Side-chain swaps in an antibody Fv against a bacterial Fe-S metabolism associated domain-containing protein

The binder, an antibody Fv, covered a mostly helical surface of this Fe-S metabolism associated domain-containing protein, where acidic side chains lay among hydrophobic ones. All structures and binding effects described here were computed and would need confirming by experiment.

Target sequence: MSKIEKWRDEFSFLEGNDRLMYIIDLAKNKTSLPVELRTEDRLVKGCMSQIWIDVGLVEDIVRVYYDSDAMITKGITSVICDCFSDISLSEALAITRDDLNQLGIKELLTAQRRNGLSSLIGNIQTRLQRL

Starting design: VH: EVQLVESGGGLVQPGGSLRLSCAASGFDVDVNWMHWVRQAPGKGLEWVASIYPILDDISYADSVKGRFTISADTSKNTAYLQMNSLRAEDTAVYYCARQGKRRHRRSPYVPFEYWGQGTLVTVSS VL: DIQMTQSPSSLSASVGDRVTITCRASQSVRKHGLAWYQQKPGKAPKLLIYSTDTLQSGVPSRFSGSRSGTDFTLTISSLQPEDFATYYCQQRNGSGIWTFGQGTKVELK

Predicted complex (target, then binder):
């Protein structure tokens, strides 16, 4: 089961505002980027909340590291980053915005948060292309 | 341990106001759905209002819309129900409830899992 | 709006009886949106079943829930002395509005 299929399955038990509550609950105790690595070059531009991203390879498997200063943003970031993580570089490069739209997260967000989501995805994709 | 303690009930005249408090312990109000449910004497349960404080996401029953205001003070870990323009039909025991969490990644959220003991509001001349 | 109509409004039963309470929705309700509560006089309601048929932790297995179309059923397979109470169904619509049924009082015969 792909990461996107896994998340769709988990969200399928939830409706409306319960999906937002789950996204917030995901932010609790989640981060993968040490606080000392919250640097300007890792900061995602075009987001109201601060999001830090870094991407790397461990034995040809993608790892996406992240942190954020707001719980809703951190929850969203954790789900998006997971979709690119623990898979091969070629698999991660093949993920499209349309694939990620299947999660149904975009519909839950304000226009400004949708712009932030778009910037996050673009940042991850750009970093993957530089590997 | 999850606890919910309501306070602020009492006797009030029609057209008056009261503010109910729901002091929470054992969890963070900011990231939980909080609900008010009332029960008139000898009658059934009626949902009144809900708040998810971190998003300021609020819903009201039609019977109270425009008269009641639900809110939360996360620094005091307390939810409130401000009741204005009170009517005789608002006479009830008012319960505070918290929505439960998911048991598993492949399950719905548990609905009103935790309840306070209620506070009586009497609207009478 | 979805109305939830419980039947019967009250019933008399003996310890050991099988008791069935029905909650009818005025329109389709999702399986995950339906719950059952027990309330004893002077006490707050207690969650028994959620998602139509999932028992809350600590609830005895003699309680069960089921659905047929828009009819939802709470069954107590063998009534115990502590089960004399009022029972409410509850549903949630997609807009975050909650509705309770009017209640069913289960009394000692």
């Amino acid at each position: 089961m792909s990461k996107i299929e896994k998340w769709r399955d988990e969200f399928s038990f939830l409706e409306g505002n319960d999906r937002l509550m789950y996204i917030i609950d995901l932010a609790k105790n989640k981060t993968s980027l040490p606080v000392e690595l919250r640097t300007e070059d890792r900061l995602v531009k075009g987001c109201m909340s601060q999001i830090w991203i870094d991407v790397g390879l461990v034995e040809d498997i993608v790892r996406v590291y992240y942190d954020s200063d707001a719980m809703i943003t951190k929850g969203i970031t954790s789900v998006i980053c997971d979709c690119f993580s623990d898979i091969s570089l070629s698999e991660a490069l093949a993920i499209t915005r349309d694939d990620l739209n299947q999660l149904g997260i975009k519909e839950l967000l304000t226009a400004q948060r949708r712009n932030g989501l778009s910037s996050l995805i673009g940042n991850i994709q750009t970093r993957l292309q530089r590997l | 341990e999850v606890q919910l303690v309501e306070s602020g009930g009492g006797l009030v005249q029609p057209g008056g106001s009261l503010r109910l408090s729901c002091a929470a312990s054992g969890f963070d109000v900011d990231v939980n759905w909080m609900h008010w449910v009332r029960q008139a004497p000898g009658k059934g349960l009626e949902w009144v209002a809900s708040i998810y404080p971190i998003l300021d996401d609020i819903s009201y029953a039609d019977s109270v819309k425009g008269r009641f205001t639900i809110s939360a003070d996360t620094s005091k870990n307390t939810a409130y129900l401000q009741m204005n323009s009170l009517r005789a039909e608002d006479t009830a025991v008012y319960y505070c409830a918290r929505q439960g969490k998911r048991r598993h990644r492949r399950s719905p959220y548990v609905p009103f899992e935790y309840w306070g003991q209620g506070t009586l509001v009497t609207v009478s001349s | 709006d979805i109305q939830m109509t419980q039947s019967p409004s009250s019933l008399s039963a003996s310890v050991g009886d099988r008791v069935t309470i029905t909650c009818r929705a005025s329109q389709s309700v999702r399986k995950h949106g339906l719950a059952w509560y027990q309330q004893k006089p002077g006490k707050a309601p207690k969650l028994l079943i959620y998602s139509t048929d999932t028992l809350q932790s600590g609830v005895p297995s003699r309680f069960s829930g089921s659905r047929s179309g828009t009819d939802f059923t709470l069954t107590i397979s063998s009534l115990q002395p502590e089960d004399f109470a009022t029972y409410y169904c509850q549903q949630r619509n997609g807009s975050g509005i909650w509705t309770f049924g009017q209640g069913t009082k289960v009394e000692l015969k």

Binder residues carry H: or L: for the heavy or light chain and are numbered sequentially along each; target residues have no prefix. At the start, CDR-H1 and CDR-H2 lay against Asn17, Leu20, Met21 and Ile24. The basic CDR-H3 formed salt bridges with Asp9, Glu10 and Asp25, while L:Arg30 and L:Arg92 paired with Glu15 and Asp18. Each trial was compared with the working design, the best obtained up to that point.

Trial 1 combined H:Arg106→Lys and H:Pro108→Arg in CDR-H3 and ranked about level with the start. The lysine still packed on Phe13 but lost the salt bridge to Asp9, while H:Arg108 reached Glu15. The pose shifted and H:Arg105 took up Asp9, so gains and losses may have cancelled. Neither swap was kept.

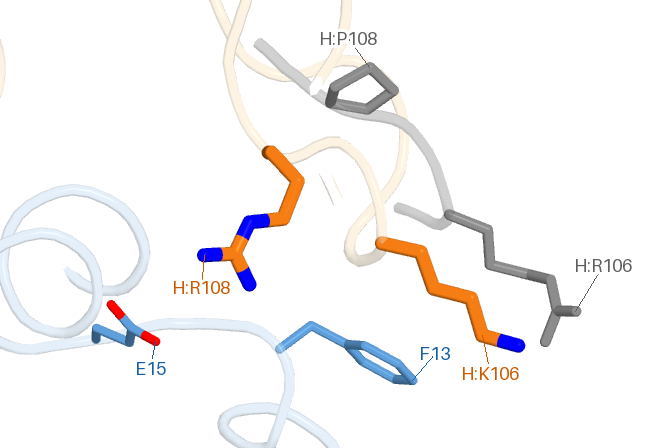
H:Arg106→Lys and H:Pro108→Arg near Phe13 and Glu15, with the old binder laid onto the new pose (old side chains gray, new ones orange, target residues blue). The close-ups each come from a single predicted structure, whose polar contacts are dashed; some don't hold up in repeat predictions, and the text doesn't count them.

In trial 2, H:Leu55→Gly in CDR-H2 and H:Arg102→Gly in CDR-H3 gave a far poorer predicted binder. The leucine had packed on Leu20, and the arginine had lain against Leu14 and Tyr22 while hydrogen bonding to the Glu10 backbone. No reliable pose emerged. Glycine removes packing surface and loosens a loop, and either swap could have been responsible.

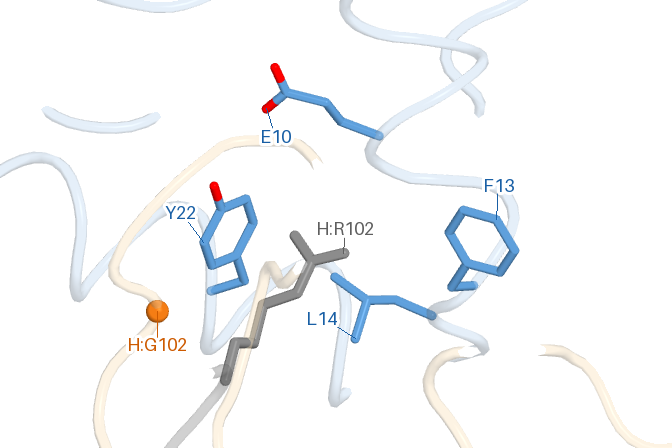
H:Arg102→Gly with Glu10, Phe13, Leu14 and Tyr22.

Trial 3, H:Asp57→Asn in CDR-H2 with H:Ser107→Tyr in CDR-H3, ranked lower. The hydrogen bond from position 57 to Asn17 disappeared, perhaps because a neutral amide is a weaker acceptor than a carboxylate. The tyrosine only grazed Phe13 and Leu14, as the serine had. Both swaps were dropped.

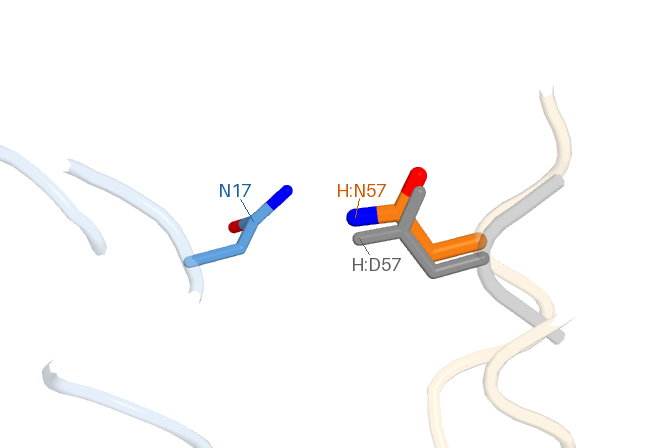
H:Asp57→Asn beside Asn17.

Trial 4 introduced H:His104→Ser and H:Tyr109→Lys in CDR-H3 and came out ahead in the prediction. Position 104 had no steady target contact before or after. The tyrosine had packed on Leu14, Asp18, Met21 and Tyr22 and hydrogen bonded to Asp25 and the Tyr22 backbone; the lysine instead formed a salt bridge with Asp18. In the shifted pose, H:Arg102 left Glu10 and Tyr22 and also paired with Asp18, H:Arg105 reached Asp9, and H:Leu55 gained Met21. Better charge pairing around Asp18 plausibly outweighed the lost aromatic packing, although neither swap was tested alone. Both entered the working design.

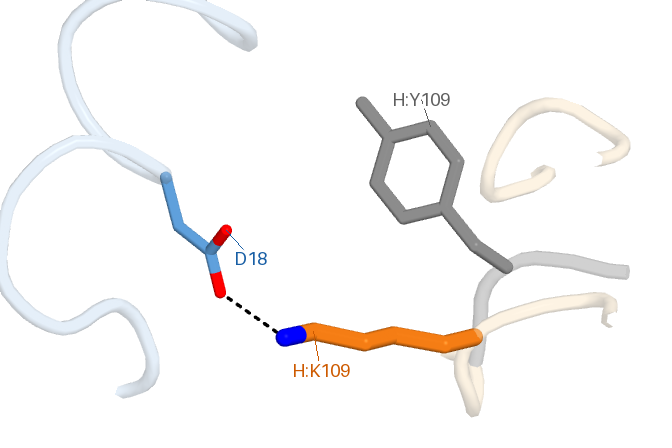
H:Tyr109→Lys beside Asp18, with the old binder laid onto the new pose.

Trial 5 paired H:Ile54→Gln in CDR-H2 with H:Arg105→Asn in CDR-H3 and ranked far worse. In the working design, the isoleucine packed on Ile72, and the arginine bridged to Asp9 and Glu10 while resting on Leu14 and Tyr22. The variant could not be placed with confidence. Polar amides may have suited these hydrophobic neighbours poorly, but the two effects could not be separated.

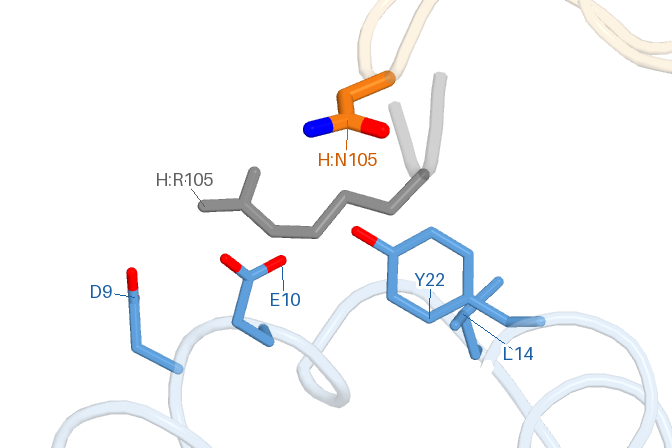
H:Arg105→Asn with Asp9, Glu10, Leu14 and Tyr22, the variant laid onto the earlier design's pose.

For trial 6, H:Val31→Gln in CDR-H1 and H:Arg102→Lys in CDR-H3 were together predicted to weaken binding greatly. The glutamine kept the valine's contact with Ile24 but lost Met71. The lysine neither paired with Asp18 nor packed properly on Leu14, suggesting that a positive charge could not stand in for arginine's reach and flat guanidinium group. H:Lys101 also lost its packing on Asp25.

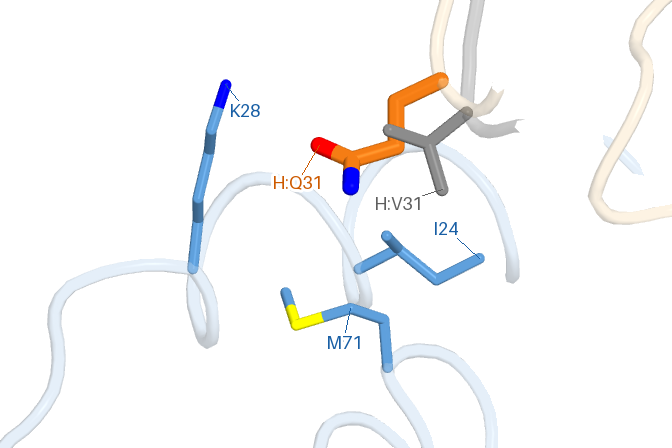
H:Val31→Gln with Ile24, Lys28 and Met71.

The single CDR-H3 swap of trial 7, H:Arg106→Trp, made a poorer predicted binder. Tryptophan packed on Phe13 as arginine had, adding no new partner, and neighbouring H:Arg105 lost its salt bridge to Asp9. A flexible, positively charged side chain probably suited this acidic edge better than a bulky ring.

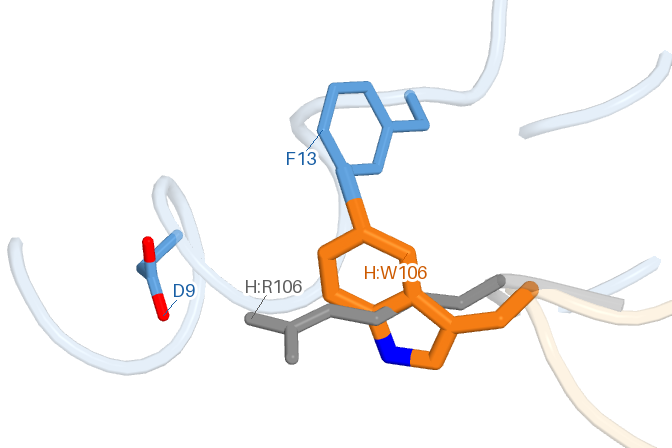
H:Arg106→Trp near Asp9 and Phe13.

With H:Asp28→Glu in CDR-H1, trial 8 left the ranking essentially unchanged. The longer side chain packed on Met71, which aspartate had only brushed, while H:Arg105 lost its hydrogen bond to the Glu10 backbone. The added contact brought no net benefit, and aspartate was retained.

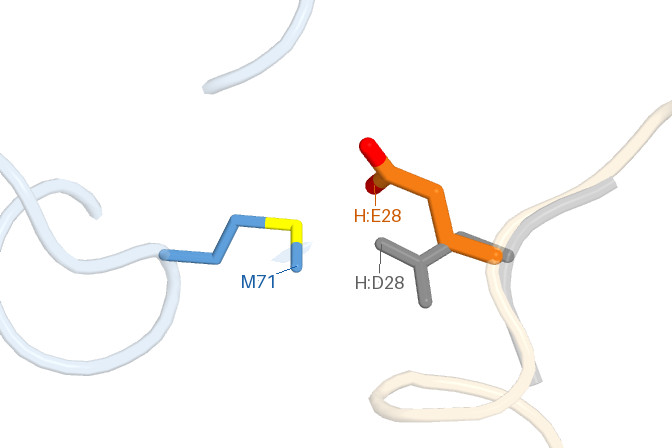
H:Asp28→Glu beside Met71.

Trial 9, H:Ile54→Val in CDR-H2 plus H:Lys109→Ile in CDR-H3, came out far behind in the prediction. One swap shortened the side chain resting on Ile72, and the other put a hydrocarbon where lysine had paired with Asp18. Losing that charge partner seemed a likely cost, but no dependable pose was available to apportion the effect.

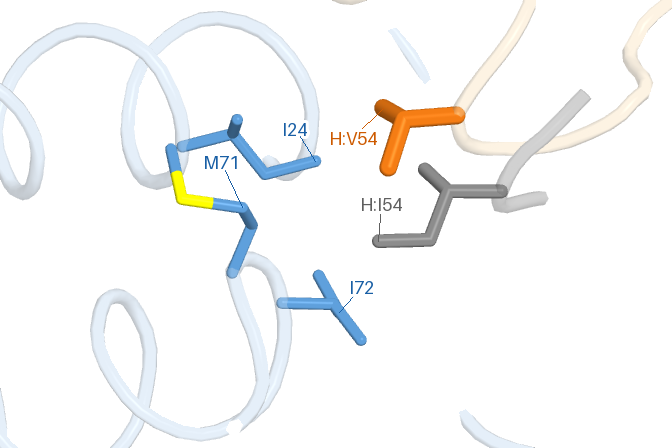
H:Ile54→Val with Ile24, Met71 and Ile72.

In trial 10, H:Ile54→Leu in CDR-H2 and H:Arg102→Ala in CDR-H3 ranked much lower. Leucine preserved the contact with Ile72, whereas alanine gave up both Leu14 and the Asp18 salt bridge. H:Arg105 and H:Pro108 gained contacts with Phe13, and H:Leu55 lost Leu20. The contacts pointed to the missing arginine as the larger cost, though its removal was not isolated. The working design remained that of trial 4.

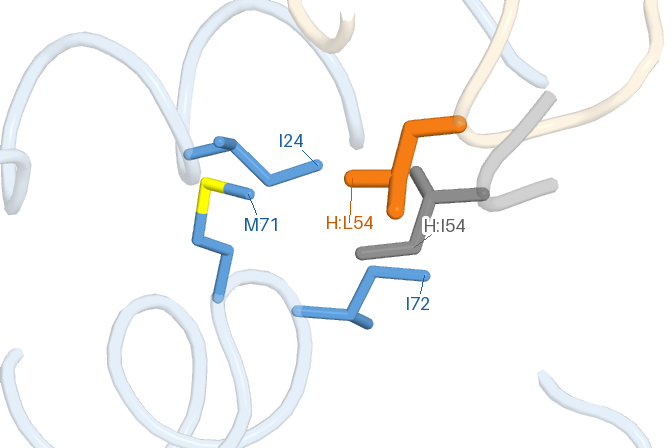
H:Ile54→Leu with Ile24, Met71 and Ile72.

Trial 11 made one swap in CDR-H3, H:Arg105→Ala, which was predicted to strengthen binding greatly. The salt bridges to Asp9 and Glu10 and the hydrogen bond to the Glu10 backbone were lost. Alanine nevertheless packed on Glu10, Leu14 and Tyr22, and its own backbone hydrogen bonded to Tyr22. A small nonpolar side chain may have let the loop settle closely against the target, while exposed salt bridges often contribute little because water competes for the charges. The swap was carried into the working design.

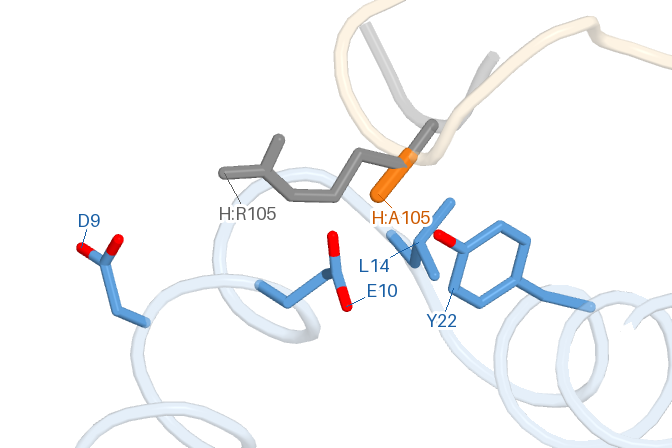
H:Arg105→Ala with Asp9, Glu10, Leu14 and Tyr22.

H:Leu55→Val in CDR-H2, tested alone in trial 12, ranked far worse. Leucine now packed on Asn17, Leu20, Met21 and Ile72, and the shorter valine kept only Asn17 and Leu20. Hydrophobic character alone was apparently insufficient: the side chain needed enough length to reach Met21 and Ile72.

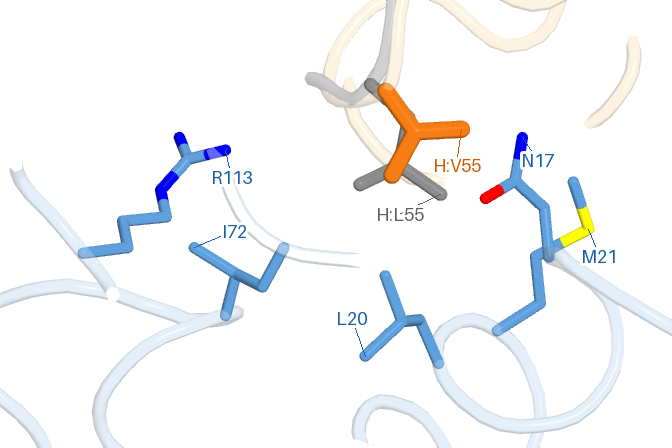
H:Leu55→Val with Asn17, Leu20, Met21, Ile72 and Arg113.

Trial 13 joined H:Asp28→Asn in CDR-H1 to H:Leu55→Ser in CDR-H2 and yielded a much poorer predicted binder. The aspartate had by then packed on Met71, and the variant had no trustworthy pose. Given the valine result, a small polar residue in the leucine's hydrophobic site could have been enough to explain this, leaving the effect of the asparagine unknown.

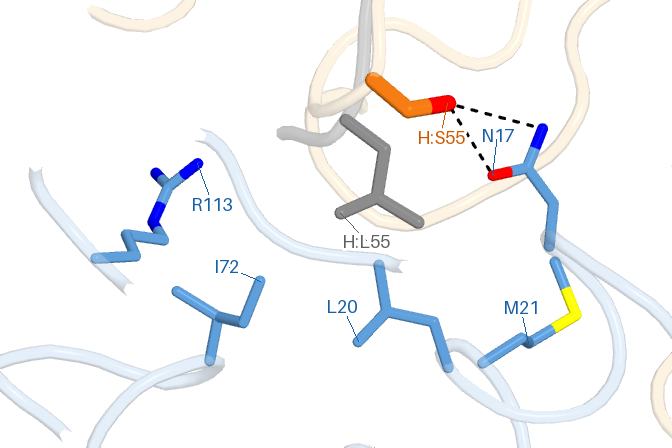
H:Leu55→Ser with Asn17, Leu20, Met21, Ile72 and Arg113.

In trial 14, the CDR-H1 swap H:Asp30→Val came out behind in the prediction. Valine packed on Met71, which the aspartate had scarcely reached, so the contacts did not explain the decline. Aspartate may have better suited the loop's shape or its exposure to solvent.

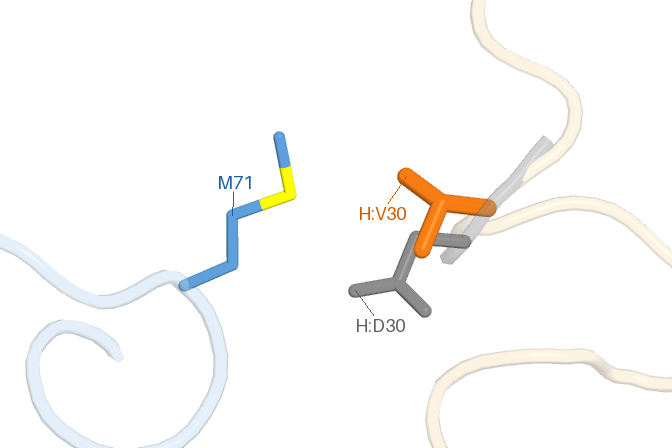
H:Asp30→Val beside Met71.

Trial 15, H:Ser104→Gly in CDR-H3, ranked lower. Both residues made only glancing contact with Tyr22, but H:Arg102 lost its packing on Leu14, while H:Ile54 gained Met71. The effect was probably indirect, with glycine loosening the loop that positioned the arginine.

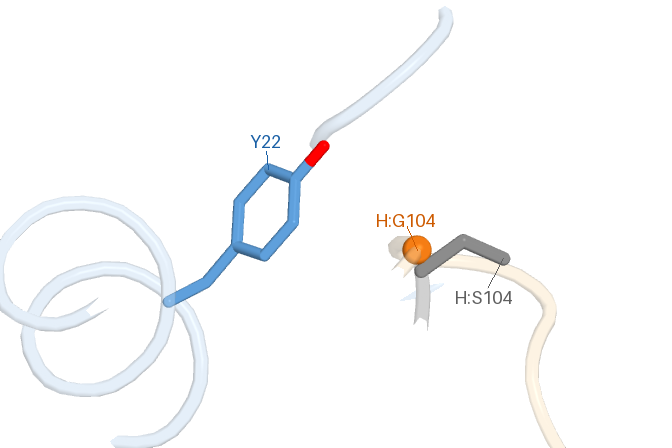
H:Ser104→Gly near Tyr22.

H:Val31→Met in CDR-H1, the swap of trial 16, was predicted to weaken binding. Methionine kept Ile24 and Met71 and also reached Lys28, so no lost contact accounted for the result. A long, flexible side chain may have cost more to hold in place than the compact valine.

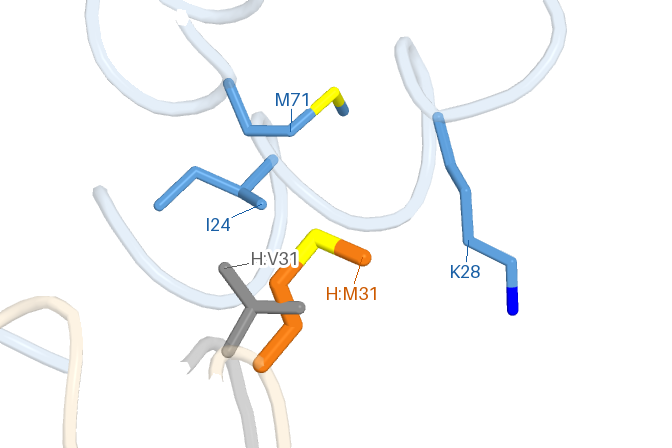
H:Val31→Met with Ile24, Lys28 and Met71.

The best design overall was that of trial 11, carrying H:His104→Ser, H:Arg105→Ala and H:Tyr109→Lys. It was a far better predicted binder than the start, with a confidently modelled interface formed by the heavy chain.

Final design: VH: EVQLVESGGGLVQPGGSLRLSCAASGFDVDVNWMHWVRQAPGKGLEWVASIYPILDDISYADSVKGRFTISADTSKNTAYLQMNSLRAEDTAVYYCARQGKRRSARSPKVPFEYWGQGTLVTVSS VL: DIQMTQSPSSLSASVGDRVTITCRASQSVRKHGLAWYQQKPGKAPKLLIYSTDTLQSGVPSRFSGSRSGTDFTLTISSLQPEDFATYYCQQRNGSGIWTFGQGTKVELK

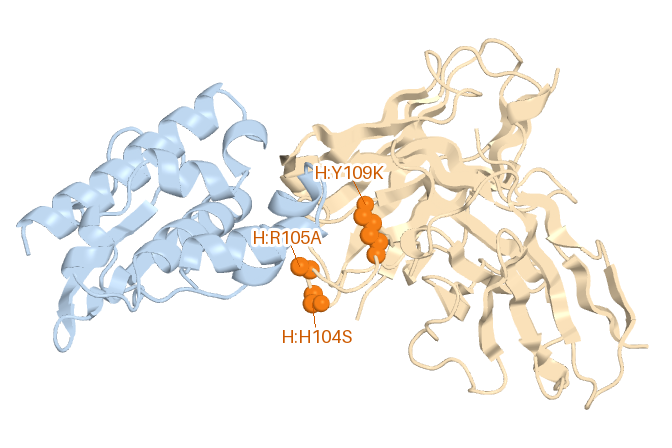
The whole final complex, with the target pale blue, the binder pale orange and the side chains that differ from the start as orange spheres.

On the hydrophobic patch of Leu20, Met21, Ile24, Met71 and Ile72, the predictions favored closely fitted nonpolar side chains: full-length H:Leu55 and compact H:Val31. Alongside them, H:Ile54 packed on Ile72, the untested H:Trp33 and H:Tyr52 covered Met21, and H:Asp57 hydrogen bonded to Asn17. On the acidic part, the favored design placed H:Arg102 and H:Lys109 at Asp18, H:Lys101 at Asp25 and H:Arg106 at Asp9 and Phe13. Every variant that replaced H:Arg102 or H:Ile54 ranked far worse, though always with a second swap present. At position 105, the predictions strongly preferred a small alanine against Leu14 and Tyr22 to an arginine making further salt bridges. They disfavored shortening H:Leu55, glycine at H:104, tryptophan at H:106 and longer side chains at H:31, and extra contact with Met71 from H:28 or H:30 brought no predicted gain.